An arginine sits at the end of a short helix in bacterial D,D-heptose 1,7-bisphosphate phosphatase, flanked by a glutamate and a loop carrying two tyrosines. This patch is the target for a 120-residue nanobody. Every structure and binding effect here is a computed best guess, and none has been measured.

The target: MKNKALFLDRDGTINVDYAYVYKTEDFKFVDGIVELCQKAQEKGYKIIVITNQSGVERGYYTFDDMNNFNEFMKSEFEKSGVKITDIYCCPYLEHPDRKPAPGMFIRAGKEHNIDMKNSVSTGDKKRDIDAARASGIVKNFLFSDKEEADYQTVKKLTDIIQYL

The starting nanobody: QVQLQESGGGLVQAGGSLRLSCAASGSISGNSSMGWYRQAPGKQRELLASILGEGYAGYADSVKDRFTISRDNAKNTVYLQINSLKPEDTAVYYCNSYIFDPFGEEYRYWGQGTQVTVSS

Backbone model:
Amino acid sequence: MKNKALFLDRDGTINVDYAYVYKTEDFKFVDGIVELCQKAQEKGYKIIVITNQSGVERGYYTFDDMNNFNEFMKSEFEKSGVKITDIYCCPYLEHPDRKPAPGMFIRAGKEHNIDMKNSVSTGDKKRDIDAARASGIVKNFLFSDKEEADYQTVKKLTDIIQYL
Amino acid sequence: QVQLQESGGGLVQAGGSLRLSCAASGSISGNSSMGWYRQAPGKQRELLASILGEGYAGYADSVKDRFTISRDNAKNTVYLQINSLKPEDTAVYYCNSYIFDPFGEEYRYWGQGTQVTVSS
Repeated sequence: MKNKALFLDRDGTINVDYAYVYKTEDFKFVDGIVELCQKAQEKGYKIIVITNQSGVERGYYTFDDMNNFNEFMKSEFEKSGVKITDIYCCPYLEHPDRKPAPGMFIRAGKEHNIDMKNSVSTGDKKRDIDAARASGIVKNFLFSDKEEADYQTVKKLTDIIQYL
Repeated sequence: QVQLQESGGGLVQAGGSLRLSCAASGSISGNSSMGWYRQAPGKQRELLASILGEGYAGYADSVKDRFTISRDNAKNTVYLQINSLKPEDTAVYYCNSYIFDPFGEEYRYWGQGTQVTVSS
């Protein structure tokens, strides 16, 4: 039996994006993300994070910095009863895992036995949606203040709850 | 104008250790970040460890308990100590220097690689 997942971008979707964020003191949840995750979890969705982290290859921060931030993010979600199933990171500037390429989504689907077509994705960049589409997800929401042609846009993350 | 030359590879028995060196020539700042990668035949290149100019280091989960990166800025050299080697560590090992100039240009320099072969 396959699982359903809510696939999330990290920076700009989970935490406020201050560009190349790696320090835990800079972590701040984006409005609505905790409620979205709580509702998805209540409906049986696994929560999986898919994030480009080229700051590692660029030398702005290390794997240890990235992993520490991700563990802090997980602990912050746990305070609200949300369990993060897994986090997929791409530290590379060019790689099949780097969004808009779908490698991380495809691998997550295989490793966690995910029914991709019945799963949901959201992210604040077009590349998040493009990667998710290329992996077979059909319910993909661009989190943005402005409408974009060819993308289903939401201005509030909680607007995604009605599609779970 | 940076040239990187790896050395220290070779054939080693499982459980053994090697110390890889990456000597840089040309104008490389001690503030440049340096990294070690490996690539086995038919596999994607893998970042193993990086070290920032201040000497702050970080490691991929696959190697963090066995590999140690260090640098000697006076010799313009970065080292990778690789311990408790397994046959799956067999690969060509590459060093890399990453430089970000103040105008937003990014420069990456690669060495030619050094072969590490681990026999069972």

Numbering runs sequentially along each chain, with no antibody scheme. Changes are always to the nanobody, and each mutant is compared with the working design, the best so far.

## L52I and A57P

In CDR2, L52 rests on the target's G59 and T62, while A57 grazes its T62 and D64. Does L52I with A57P give the target a stronger partner?

No, a far weaker one is predicted, with no reliable pose. Isoleucine branches close to the backbone and proline restricts it, so either might distort the loop.

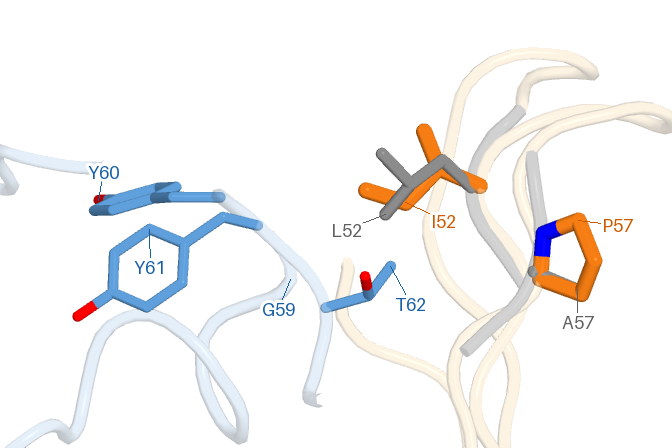
L52I and A57P overlaid on the earlier pose near target G59 and T62, with old side chains gray, new ones orange and target residues blue. The close-ups each come from a single predicted structure, whose polar contacts are dashed; the text counts only contacts that most of the models share.

## A57V and Y98F

A57V enlarges that grazing alanine, and Y98F removes the hydroxyl from a CDR3 tyrosine lying against the target's R58 and L93. Is this a weaker or stronger partner?

Much weaker, the prediction suggests. No convincing complex forms, so there are no contacts to explain why such modest changes cost so much.

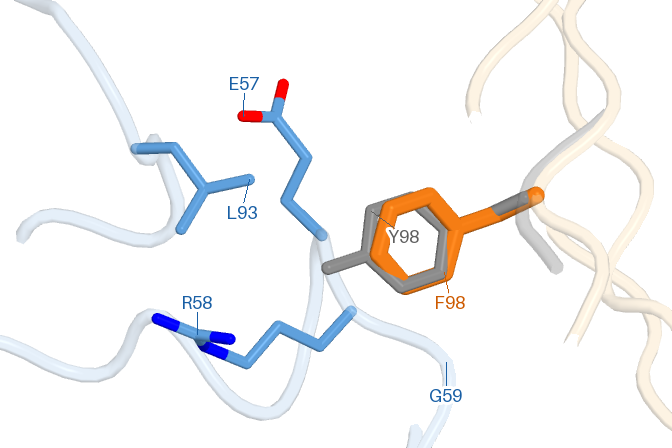
Y98F overlaid on the earlier pose near target R58 and L93.

## S50D and R108Y

S50 in CDR2 just brushes the target's T62. R108 in CDR3 lies against the target's E57 and L93, forming a salt bridge with E57. Is it true that S50D with R108Y would impair recognition?

True: predicted recognition drops sharply, and the pose is uncertain. Tyrosine cannot replace the salt bridge, and aspartate adds negative charge near an acidic surface. Either could be responsible.

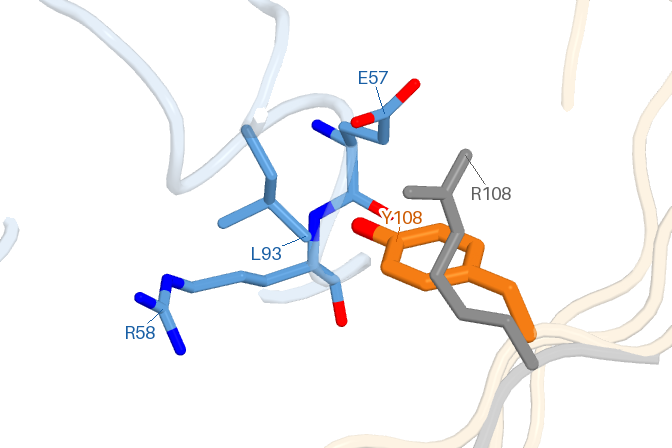
R108Y overlaid on the earlier pose near target E57 and L93.

## S50D and E106L

Here S50D is paired with a change to CDR3's E106, which forms a salt bridge with the target's R58. Does S50D with E106L lose or gain affinity?

It loses a great deal of predicted affinity and finds no dependable pose. Leucine would leave the target's arginine without its countercharge, though S50D may contribute too.

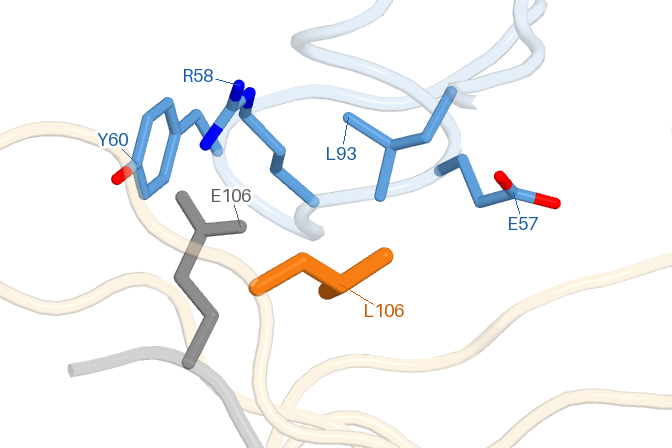
E106L overlaid on the earlier pose near target R58 and Y60.

## L52F and G58R

L52F puts a ring where leucine meets the target's G59 and T62. G58R replaces a CDR2 glycine that skims the target's T62 and D64. Would this mutant bind more weakly or more strongly?

Far more weakly, by prediction, with no trustworthy placement. Both changes add bulk close to the target, so crowding is plausible.

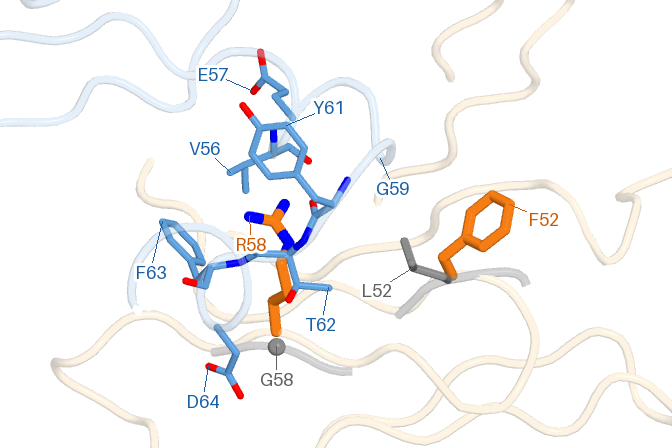
L52F and G58R overlaid on the earlier pose near target G59, T62 and D64.

## L52I and G58S

L52I and G58S make gentler changes at the same two positions, beside the target's T62. Is this version a better binder?

No, it is predicted to be much poorer, and its pose is unresolved. The leucine's exact shape may matter, or the glycine's backbone freedom, but the pair cannot tell us which.

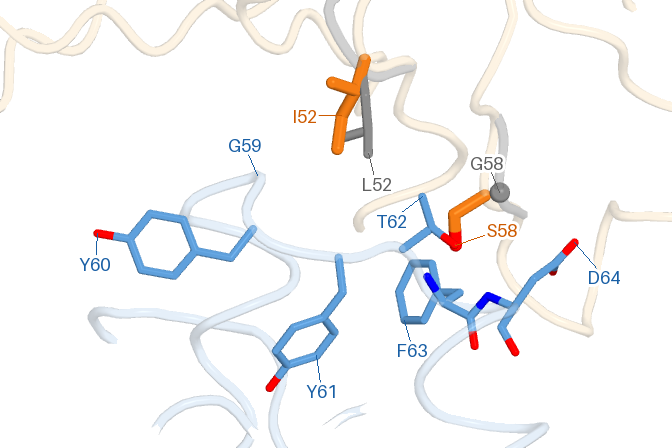
L52I and G58S overlaid on the earlier pose near target G59, T62 and D64.

## L52D and F100K

L52D puts a charge at the contact with the target's G59 and T62. F100K replaces a CDR3 ring that leans on the target's Y60. Do they make a stronger partner?

No, the computed result is far weaker, without a credible pose. Charged groups are costly to shield from water and probably suit these packing contacts badly.

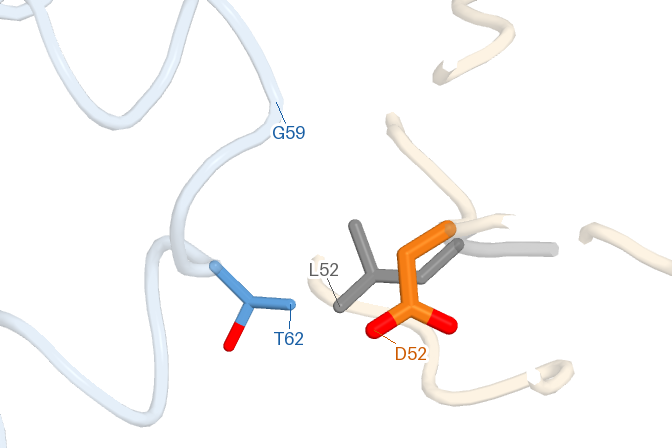
L52D beside target G59 and T62.

## Y98F and R108K

Y98F trims the tyrosine beside the target's R58 and L93, while R108K keeps a positive charge facing the target's E57. Is the resulting partner weaker or stronger?

Much weaker, it appears from the prediction, which settles on no pose. Lysine lacks arginine's reach and flat, hydrogen-bonding tip, so charge alone may be insufficient. Y98F remains an equal suspect.

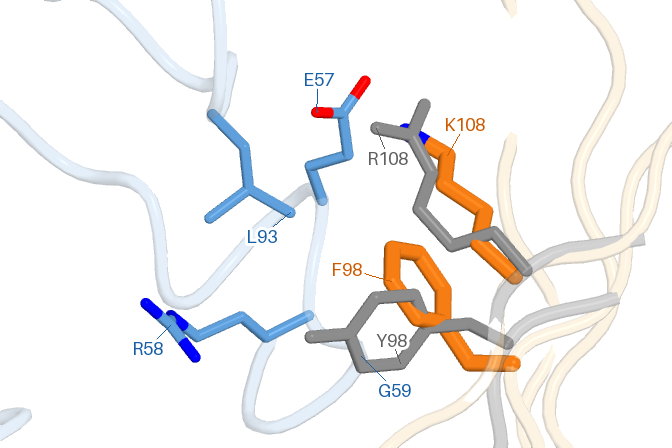
Y98F and R108K overlaid on the earlier pose near target E57, R58 and L93.

## S29L and Y56H

S29 in CDR1 has no lasting contact with the target. Y56 in CDR2 touches the target's T62 and D65 and hydrogen-bonds to D65. Would S29L with Y56H impair recognition?

No, predicted recognition improves greatly, and this becomes the working design. H56 keeps the packing and hydrogen bond with D65 but leaves T62. L29 makes no steady contact, while the nanobody's S33 now meets the target's G59. The smaller ring may fit the aspartate better, or L29 may reshape CDR1.

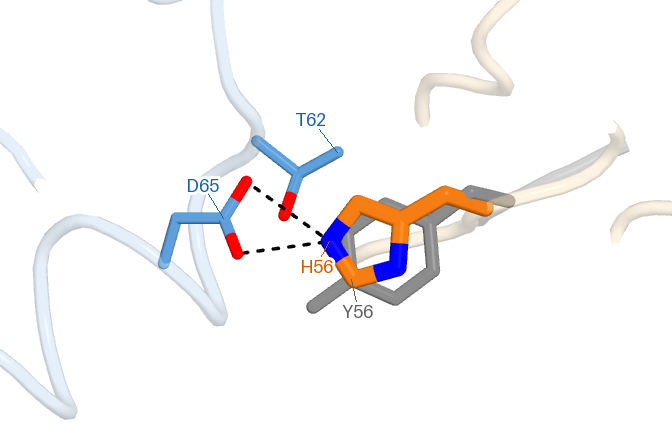
Y56H beside target T62 and D65.

## N31L and Y98R

N31 in CDR1 stays clear of the target. In the working design, Y98 both touches and hydrogen-bonds to the target's R58. Is affinity lost or gained with N31L and Y98R?

Predicted affinity falls steeply, and the nanobody docks differently. R98 forms salt bridges with the target's E57 and E94 and touches its L93, while L31 remains out of contact. The glutamates may draw the arginine into a poorer overall arrangement.

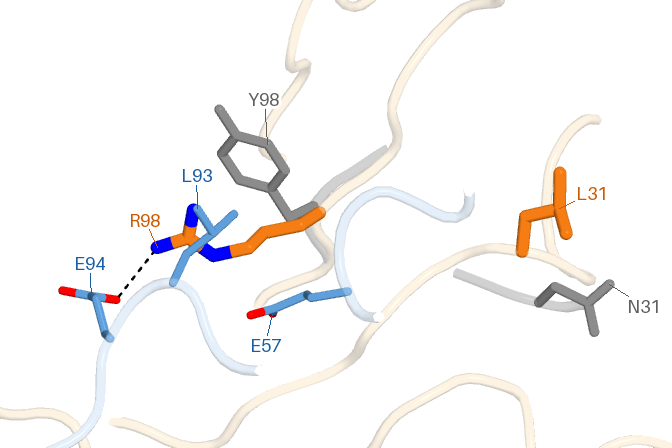
Y98R and N31L near target E57, L93 and E94, with the old binder overlaid on the new pose.

## L52E and E106L

L52 still rests on the target's G59 and T62. E106 now hydrogen-bonds to the target's Y60 as well as pairing with its R58. Would L52E with E106L bind more weakly or more strongly?

Far more weakly, the model expects, and no clear pose emerges. Putting an acid at a packing contact and a greasy side chain at a polar one probably mismatches both.

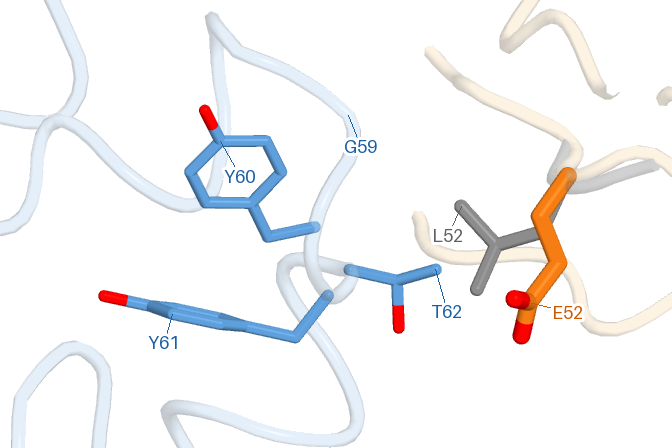
L52E overlaid on the earlier pose near target G59 and T62.

## F103G and R108D

F103G strips a CDR3 side chain with no regular target contact. R108D reverses the charge of the residue lying against the target's E57 and L93. Is this the better binder?

No, it is predicted to be poorer. Neither new residue holds on to the target, although framework Y37 now packs against the target's E57. Losing the salt bridge and bringing like charges together is the likeliest explanation.

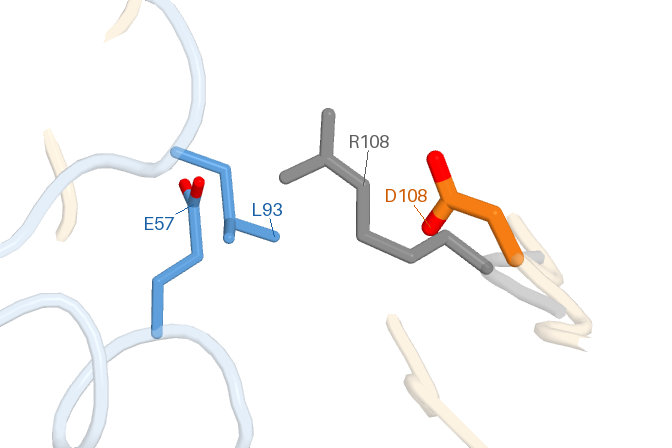
R108D beside target E57 and L93.

## S32N and Y98R

S32N alters a CDR1 residue that keeps off the target, and Y98R again replaces the tyrosine against the target's R58. Does the target get a stronger partner?

No, a much weaker one in the prediction. The pose shifts, with R98 again reaching the target's E57, E94 and L93, and N32 making no steady contact. The repeat points toward the arginine.

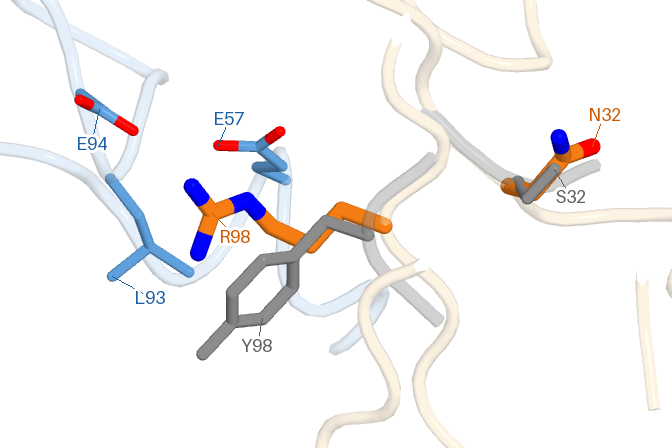
Y98R and S32N near target E57, L93 and E94, with the old binder overlaid on the new pose.

## Y98R and G104N

This mutant combines Y98R, beside the target's R58, with G104N, at a CDR3 glycine that has no stable contact. Is it a weaker or stronger partner?

Far weaker, as modelled, and again differently docked. R98 pairs with the target's E57 and E94, while N104 hydrogen-bonds to the target's R58 and Y60 and packs on Y60. Even these extra contacts apparently fail to make up for the altered pose.

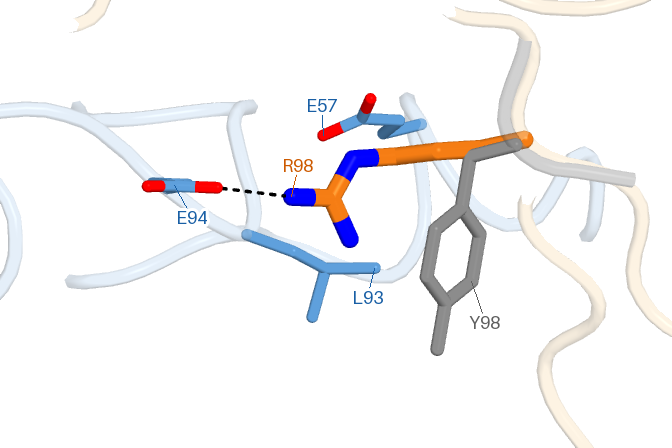
Y98R near target E57, L93 and E94, with the old binder overlaid on the new pose.

## Y98A and F103G

Y98A removes the ring and hydroxyl that meet the target's R58, and F103G removes the noncontacting phenylalanine. Is it true that recognition would suffer?

Not true: predicted recognition improves, and this becomes the working design. A98 only grazes R58, and G103 makes no steady contact. The nanobody's E106 now also packs against R58, and its R108 gains a hydrogen bond to the backbone of the target's E57, although L52 leaves the target's G59. Extra room or loop flexibility may let the charged pairs settle closer, but neither change is tested alone.

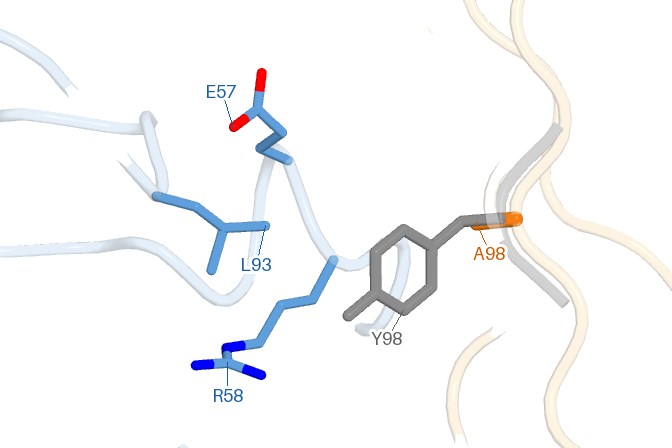
Y98A beside target E57, R58 and L93.

## S33H and F100Y

S33 in CDR1 touches the target's G59, and F100 leans on its Y60. Does S33H with F100Y lose or gain affinity?

It loses predicted affinity. Both contacts survive, Y100 adds a hydrogen bond to the backbone of the target's R58, and L52 returns to G59. However, the nanobody's E106 loses its packing and salt bridge with R58 and its hydrogen bond to Y60. That loss probably outweighs the gains.

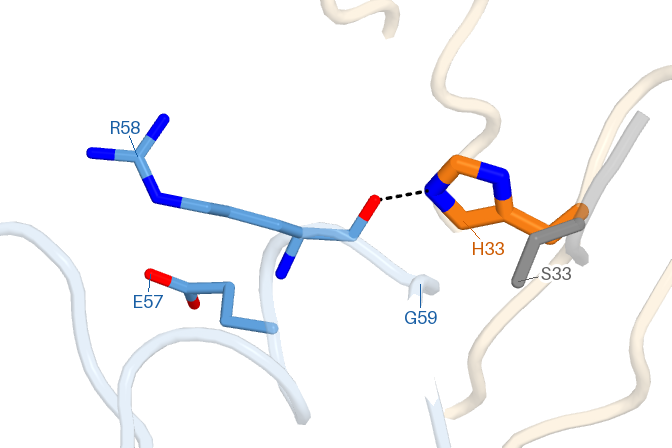
S33H beside target E57, R58 and G59.

## L29S and H56Y

L29 has no steady target contact, while H56 touches and hydrogen-bonds to the target's D65. Would restoring the original residues with L29S and H56Y weaken or strengthen binding?

It would greatly weaken predicted binding, leaving no reliable pose. At least one of the pair still seems important after the CDR3 changes, but reversing both cannot reveal which.

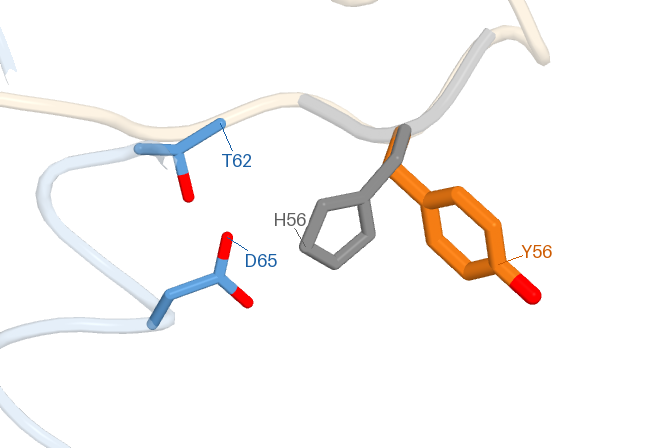
H56Y overlaid on the earlier pose near target T62 and D65.

## What this target wants

The best design carries S29L, Y56H, Y98A and F103G. It is predicted to bind far better than the start, with a confidently modelled interface.

Its sequence: QVQLQESGGGLVQAGGSLRLSCAASGSILGNSSMGWYRQAPGKQRELLASILGEGHAGYADSVKDRFTISRDNAKNTVYLQINSLKPEDTAVYYCNSAIFDPGGEEYRYWGQGTQVTVSS

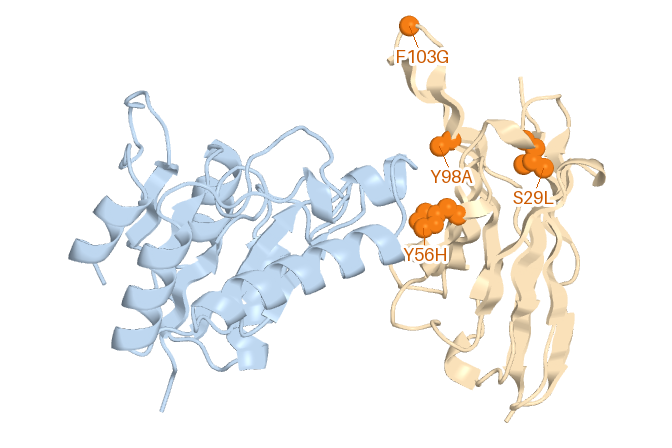
The final complex, with the target pale blue, the nanobody pale orange and side chains that differ from the start as orange spheres.

The predictions favor complementary charges in CDR3: glutamate at 106 for the target's R58 and Y60, and arginine at 108 for its E57. They favor phenylalanine at 100 against the target's Y60, leucine at 52 against its Y61 and T62, and serine at 33 beside its G59. Histidine at 56, hydrogen-bonding to the target's D65, does well together with leucine at 29, as does alanine at 98 together with glycine at 103.

Untested residues complete the interface. Y37 hydrogen-bonds to the target's E57, and Q44 meets its P96. L47 packs on the target's F63 and Y92, A60 touches F63, and backbone hydrogen bonds link L47 to Y92 and Y59 to the target's D64.

The predictions argue against arginine at 98, replacing L52, E106 or R108, and the substitutions tried at 50, 57 and 58. Because every change came in a pair, these warnings are inferences. Here, preserving the existing charge pairs and pose appears to count for more than adding contacts.